Substitutions in a minibinder against a bacterial DUF4242 domain-containing protein

The target is a bacterial DUF4242 domain-containing protein.

Target sequence: MPKYLIEREIPGAGKLTAEELRGISQQSCSVLNRLGPGIQWIQSYVTGDKVYCVYIAPNEALIRQHAEEGGFPANRISEVTAVIDPATAG

Starting binder sequence: SLLEELAEIVRQMSEEEAYRFLRAARDILREAVAPFSGDEELRRLFRRLRRNVRRTRRALRRGEGSLFAGNAFLAVLNISQIVRALREARRRSQ

The structures and binding changes given for each variant are computed predictions, not measurements.

The first variant puts lysine in place of Glu4 and proline in place of Arg11, both in binder helix 1. Glu4 rests against the target's Pro11 and Gly12, and Arg11 forms a salt bridge with target Glu20. The predicted effect is to weaken binding greatly. Lys4 finds no lasting partner and the new proline only grazes Glu20. Proline may also distort the helix, but either substitution could be responsible. The starting design remains the incumbent, the best design so far.

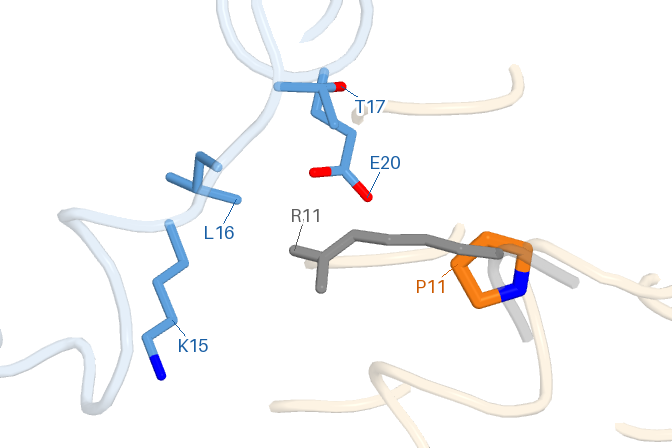
Proline (orange) in place of binder Arg11 (gray), with target Lys15, Leu16, Thr17 and Glu20 in blue. Throughout, dashed lines are the polar contacts of just the one model drawn; a bond that most other predictions lack is treated as absent in the text.

In binder helix 4, asparagine goes in place of Gly65 and isoleucine in place of Gln81. The old residues merely brush target Glu19 and Pro73, respectively. This sequence is predicted to bind far more loosely and is dropped. It cannot be placed reliably on the target, so no contacts explain the loss.

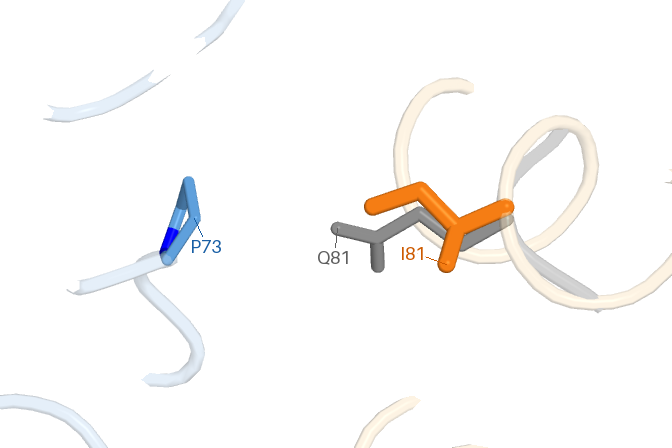
Isoleucine in place of binder Gln81, overlaid on the earlier design's pose beside target Pro73.

Next come asparagine in place of Glu4, which lies against target Pro11 and Gly12, and tryptophan in place of Arg11, the partner of target Glu20. Set against the incumbent, this variant is a much weaker predicted binder. Its position on the target is uncertain. Tryptophan cannot form a salt bridge, a plausible cost, although the two substitutions are not separated.

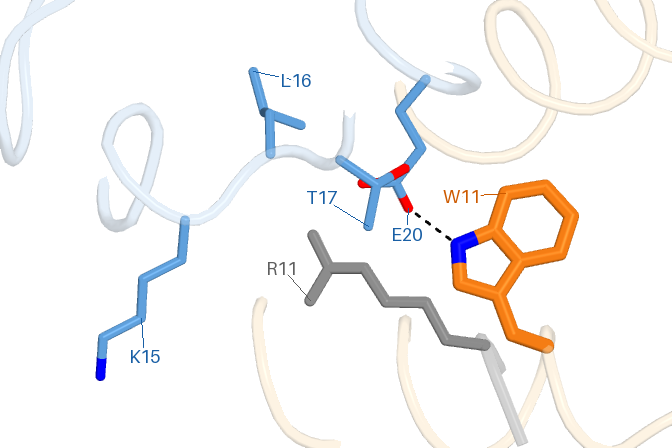
Tryptophan in place of binder Arg11, with target Lys15, Leu16, Thr17 and Glu20.

Asparagine in place of Ala69 enlarges a helix 4 side chain that sits against target Glu19 and Glu20. Predicted affinity falls, and alanine stays. Asn69 touches the same pair, while binder Ser66 trades its hydrogen bond to target Arg22 for one to Glu19, and binder Phe73 reaches Glu20. The larger, polar side chain may disturb a close fit.

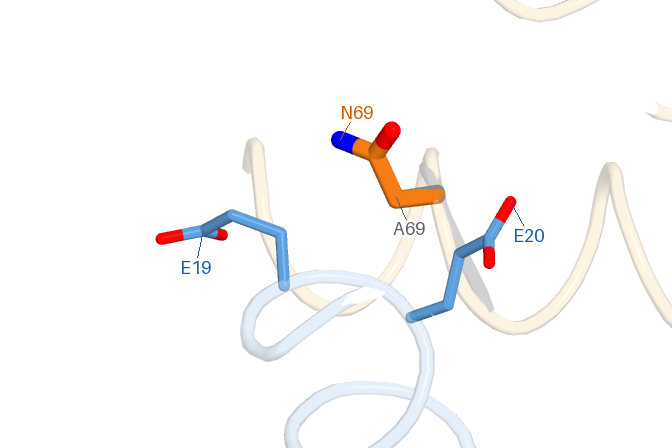
Asparagine in place of binder Ala69, with target Glu19 and Glu20.

Threonine in place of Asn71 alters a helix 4 residue that only skims target Gln27. What this does to predicted binding is strengthen it, and the variant becomes the incumbent. Thr71 settles against Gln27, and binder Leu67 exchanges packing against target Gln26 for a backbone hydrogen bond to it. Threonine's compact, branched shape probably fits this surface better.

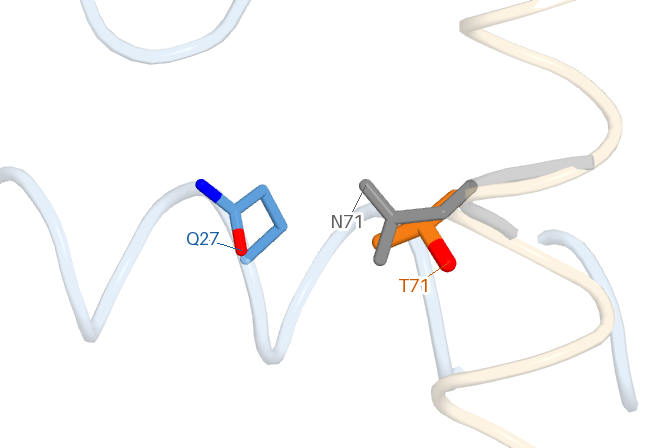
Threonine in place of binder Asn71, with target Gln27.

Further along helix 4, histidine goes in place of Phe73, whose ring lies against target Ile10 and Leu16. The sequence is expected to bind more loosely, so phenylalanine stays. His73 keeps Leu16 but loses Ile10, and binder Arg11 and Arg48 also lose some packing. A smaller, more polar ring seems less suited to this hydrophobic patch.

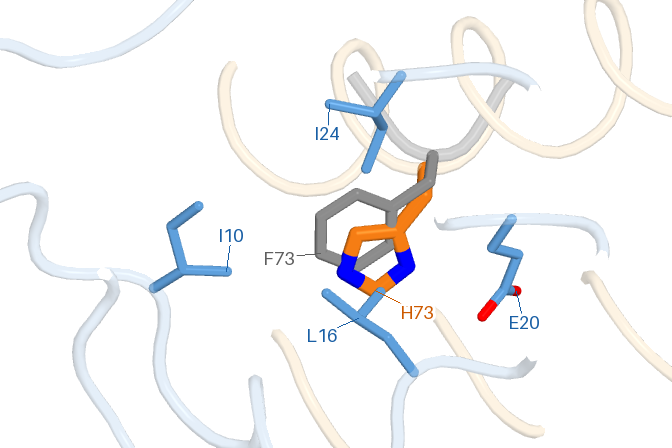
Histidine in place of binder Phe73, with target Ile10, Leu16, Glu20 and Ile24.

Phenylalanine in place of Leu74 changes the neighboring binder residue, which nestles against target Ile24 and Phe72. Beside the incumbent, this variant is modelled as a far weaker binder. Phe74 has the same partners, so the contacts alone do not explain the drop. The rigid ring may fit poorly where leucine sits comfortably.

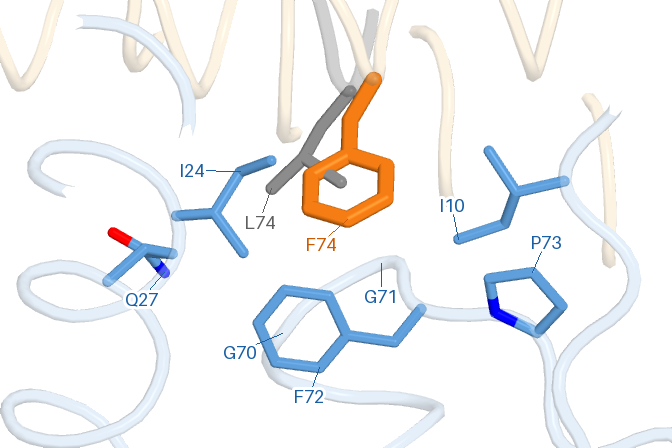
Phenylalanine in place of binder Leu74, with target residues including Ile24, Gln27 and Phe72.

Another variant has alanine in place of Leu3 in helix 1 and glycine in place of Arg55 in helix 3. Leu3 touches target Ile10 and Pro11. Arg55 meets target Gln27 and hydrogen bonds to the Glu69 backbone, but lies near the target's positive Arg34. Predicted affinity is about retained, and the incumbent stands. Ala3 keeps only Pro11, and Gly55 has no stable contact. The lost interactions may matter little, or relief of charge repulsion may offset them.

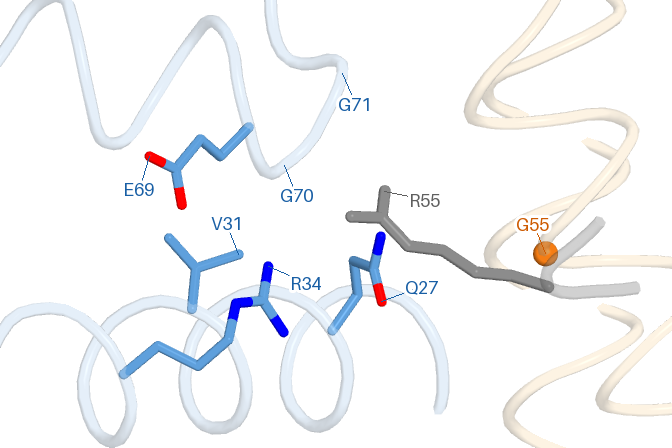
Glycine in place of binder Arg55, with target residues including Gln27, Arg34 and Glu69.

Tyrosine goes in place of Arg11, which both leans on target Glu20 and pairs with its charge. The computed effect is to weaken binding sharply, and no dependable bound arrangement emerges. Changing this position alone is therefore enough for a large loss, probably because a neutral aromatic ring cannot replace the salt bridge.

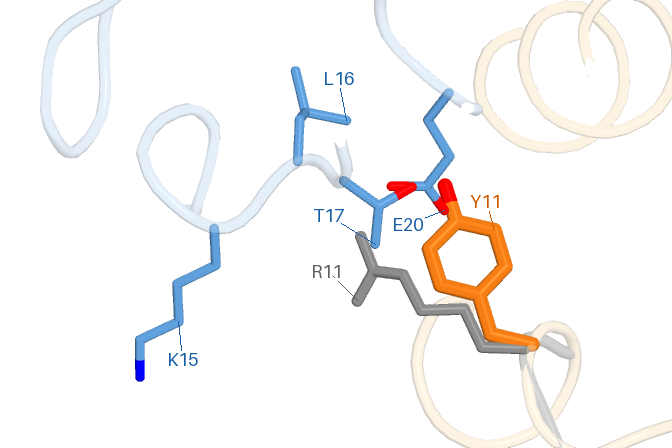
Tyrosine in place of binder Arg11, overlaid on the earlier design's pose with target Lys15, Leu16, Thr17 and Glu20.

In helix 3, threonine goes in place of Arg48, which touches target Glu68 and Gly71 and forms a salt bridge with the former. The sequence is predicted to bind about as tightly and is not adopted. Thr48 keeps Gly71 and hydrogen bonds to the Glu68 backbone, while binder Leu74 gains target Gln27. This salt bridge appears replaceable.

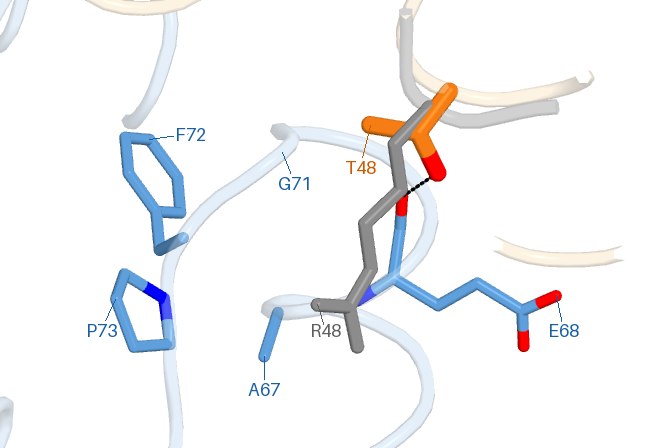
Threonine in place of binder Arg48, with target residues including Glu68 and Gly71.

Lysine in place of Arg11 comes with proline in place of Arg44, in helix 3. These arginines make packing contacts and salt bridges with target Glu20 and Glu68, respectively. Compared with the incumbent, the variant is a weaker predicted binder. Lys11 keeps the bridge without the packing, and Pro44 scarcely reaches Glu68. Lost contacts at either site, or strain from a proline within a helix, could account for it.

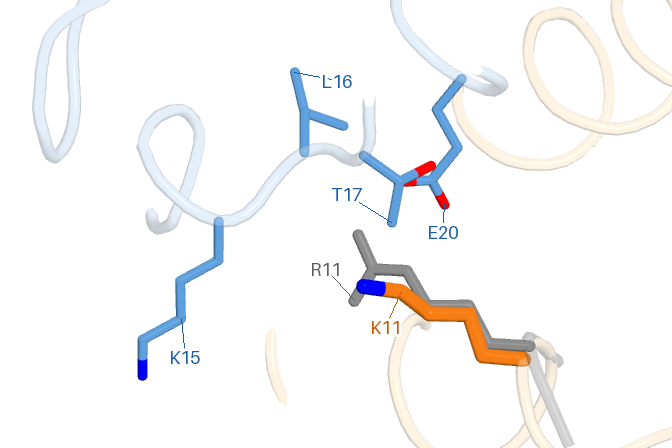
Lysine in place of binder Arg11, with target Lys15, Leu16, Thr17 and Glu20.

Tryptophan goes in place of the binder's Gly70, a helix 4 residue in faint contact with target Glu20, Gly23 and Ile24. Predicted affinity is greatly diminished. Trp70 presses on those residues and on target Leu16 and Phe72, but the binder shifts, pulling its Leu3 off target Ile10 and its Glu4 off target Pro11 and Gly12. Glycine, which stays, probably lets the helix approach closely. Added local contacts can cost the fit elsewhere.

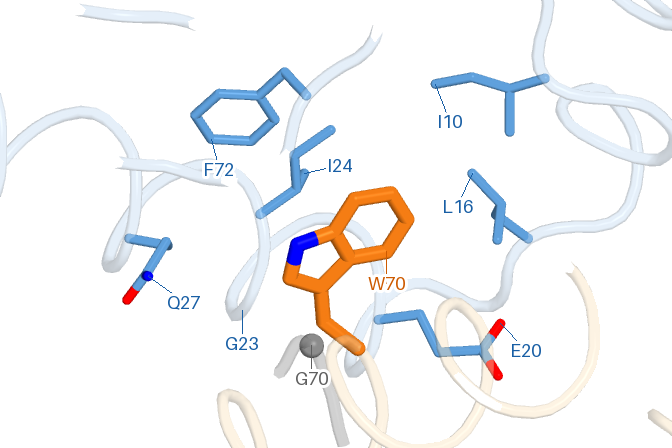
Tryptophan in place of binder Gly70, with target residues including Leu16, Glu20, Gly23, Ile24 and Phe72.

Asparagine in place of Gly65, which lightly touches target Glu19, now appears alone. It leaves predicted binding essentially as it is and is not carried forward. Asn65 also only brushes Glu19. This suggests that isoleucine at binder position 81, or the combination, caused the earlier loss, although the incumbent has since acquired Thr71.

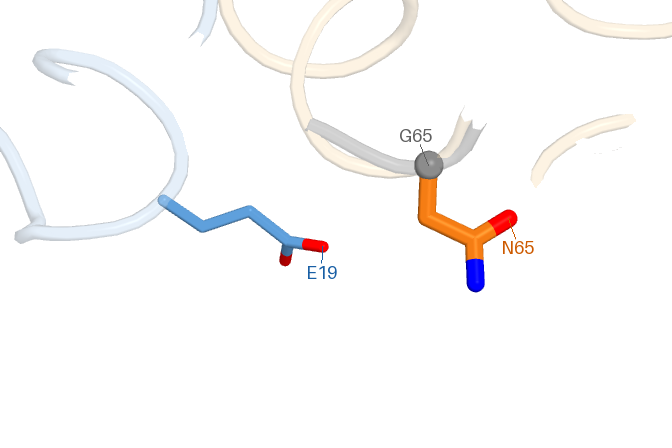
Asparagine in place of binder Gly65, with target Glu19.

Isoleucine in place of Arg48 is paired with valine in place of Leu77. Arg48 contacts target Gly71 and bridges to Glu68, while Leu77, in helix 4, rests on target Pro73. The sequence is predicted to bind more tightly and becomes the incumbent. Both new residues keep those partners, without the salt bridge. Binder Leu74 gains target Gln27, and binder Leu3 leaves target Ile10 and Pro11. Compact hydrophobic side chains may seat helices 3 and 4 better, but neither substitution can be credited alone.

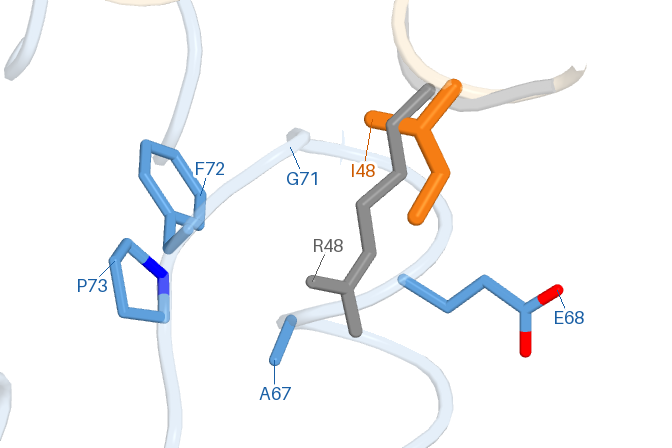
Isoleucine in place of binder Arg48, with target residues including Glu68, Gly71 and Pro73.

Histidine goes in place of Gln81, which hardly reaches target Pro73 from helix 4. Set against the incumbent, this variant is a roughly equivalent predicted binder and is not kept. His81 lies against Pro73, and binder Asn78 gains a hydrogen bond to the backbone of target Gly71. These extra contacts apparently bring little net benefit.

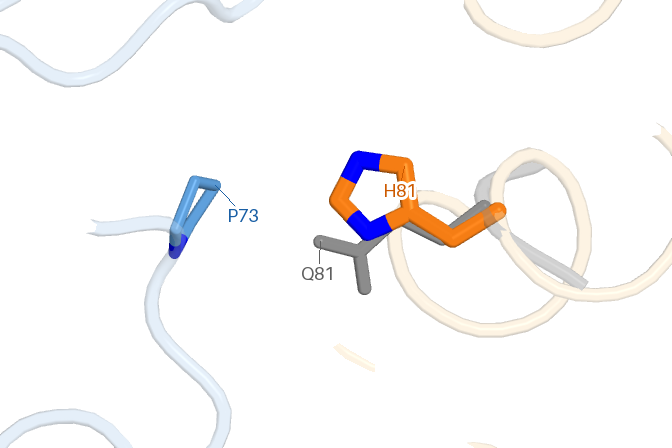
Histidine in place of binder Gln81, with target Pro73.

Glutamine in place of Arg11, the salt bridge partner of target Glu20, accompanies histidine in place of Asn78, which grazes target Gly71 from helix 4. Computed affinity falls far below the incumbent's. Gln11 hydrogen bonds to Glu20 and His78 meets Gly71, but binder Leu74 loses target Ile24 and Gln27. The missing charge at position 11, the disturbed hydrophobic packing, or both may be responsible.

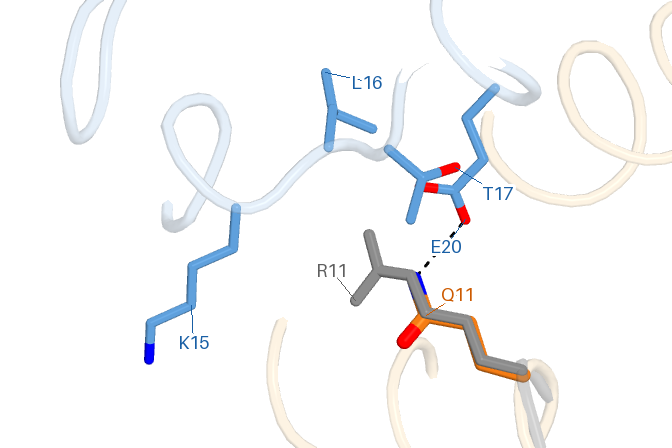
Glutamine in place of binder Arg11, with target Lys15, Leu16, Thr17 and Glu20.

Serine in place of Asn52 shortens a helix 3 residue in marginal contact with target Gln27, Gly70 and Gly71. The predicted effect is to strengthen binding, making this variant the incumbent. Ser52 has no persistent target contact, but binder Asn78 gains a hydrogen bond to the Gly71 backbone. That bond also appears with His81 without a gain, so it is unlikely to be the whole explanation. The smaller side chain may relieve crowding.

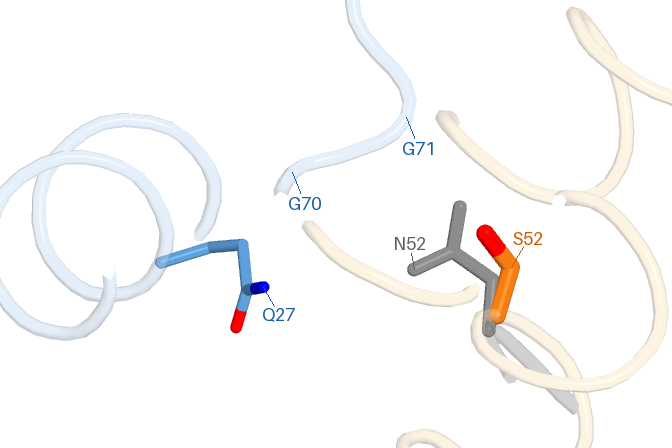
Serine in place of binder Asn52, with target Gln27, Gly70 and Gly71.

Asparagine goes in place of Arg44, which now simply rests against target Glu68, and arginine in place of Val77, which sits on target Pro73. The sequence is expected to bind more loosely and is set aside. Asn44 only skims Glu68, while Arg77 keeps Pro73. Binder Leu3 and Arg51 gain contacts, but Ile48, Phe73 and Leu74 lose target Glu68, Ile24 and Gln27, respectively. Together the substitutions may unsettle the central packing.

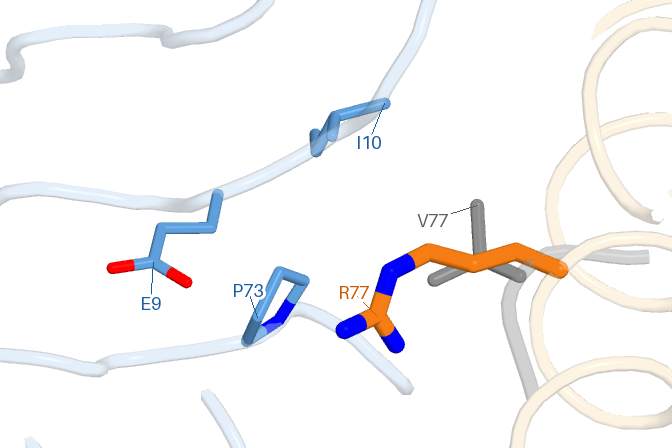
Arginine in place of binder Val77, with target Glu9, Ile10 and Pro73.

The best design overall carries isoleucine in place of Arg48, serine in place of Asn52, threonine in place of Asn71 and valine in place of Leu77. It is predicted to bind far more strongly than the starting design, with a confidently modelled interface.

Final binder sequence: SLLEELAEIVRQMSEEEAYRFLRAARDILREAVAPFSGDEELRRLFRILRRSVRRTRRALRRGEGSLFAGTAFLAVVNISQIVRALREARRRSQ

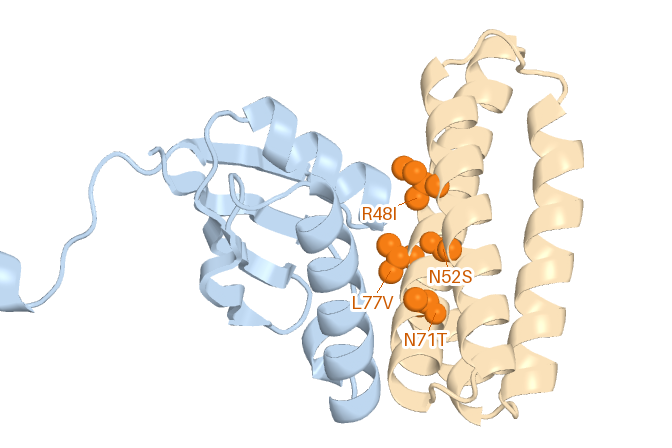
The whole final complex, with the target in pale blue, the binder in pale orange and side chains that differ from the start as orange spheres.

For this target, the predictions favor a closely fitted hydrophobic face on binder helix 4. Phe73 covers target Ile10, Leu16 and Ile24, Leu74 meets target Ile24, Gln27 and Phe72, and Val77 rests on target Pro73. Beside them, the binder does best with small residues at Ala69 and Gly70 and with threonine at position 71. In helix 1, the predictions favor arginine at position 11, offering both charge and packing to target Glu20. Every variant replacing it fares worse, although only tyrosine is tested alone.

In helix 3, the favored design surrounds target Glu68 with packing from Arg44 and Ile48, a salt bridge from Arg47 and a hydrogen bond from Arg51 to its backbone. Binder position 48 needs no charge, with isoleucine favored in combination with Val77, and position 52 prefers serine to the larger asparagine. The predictions argue against giving up the binder's Arg11, adding bulk at positions 69, 70 or 74, or putting a polar ring at 73. Prolines within the contacting helices also look risky, though they appear only alongside other substitutions.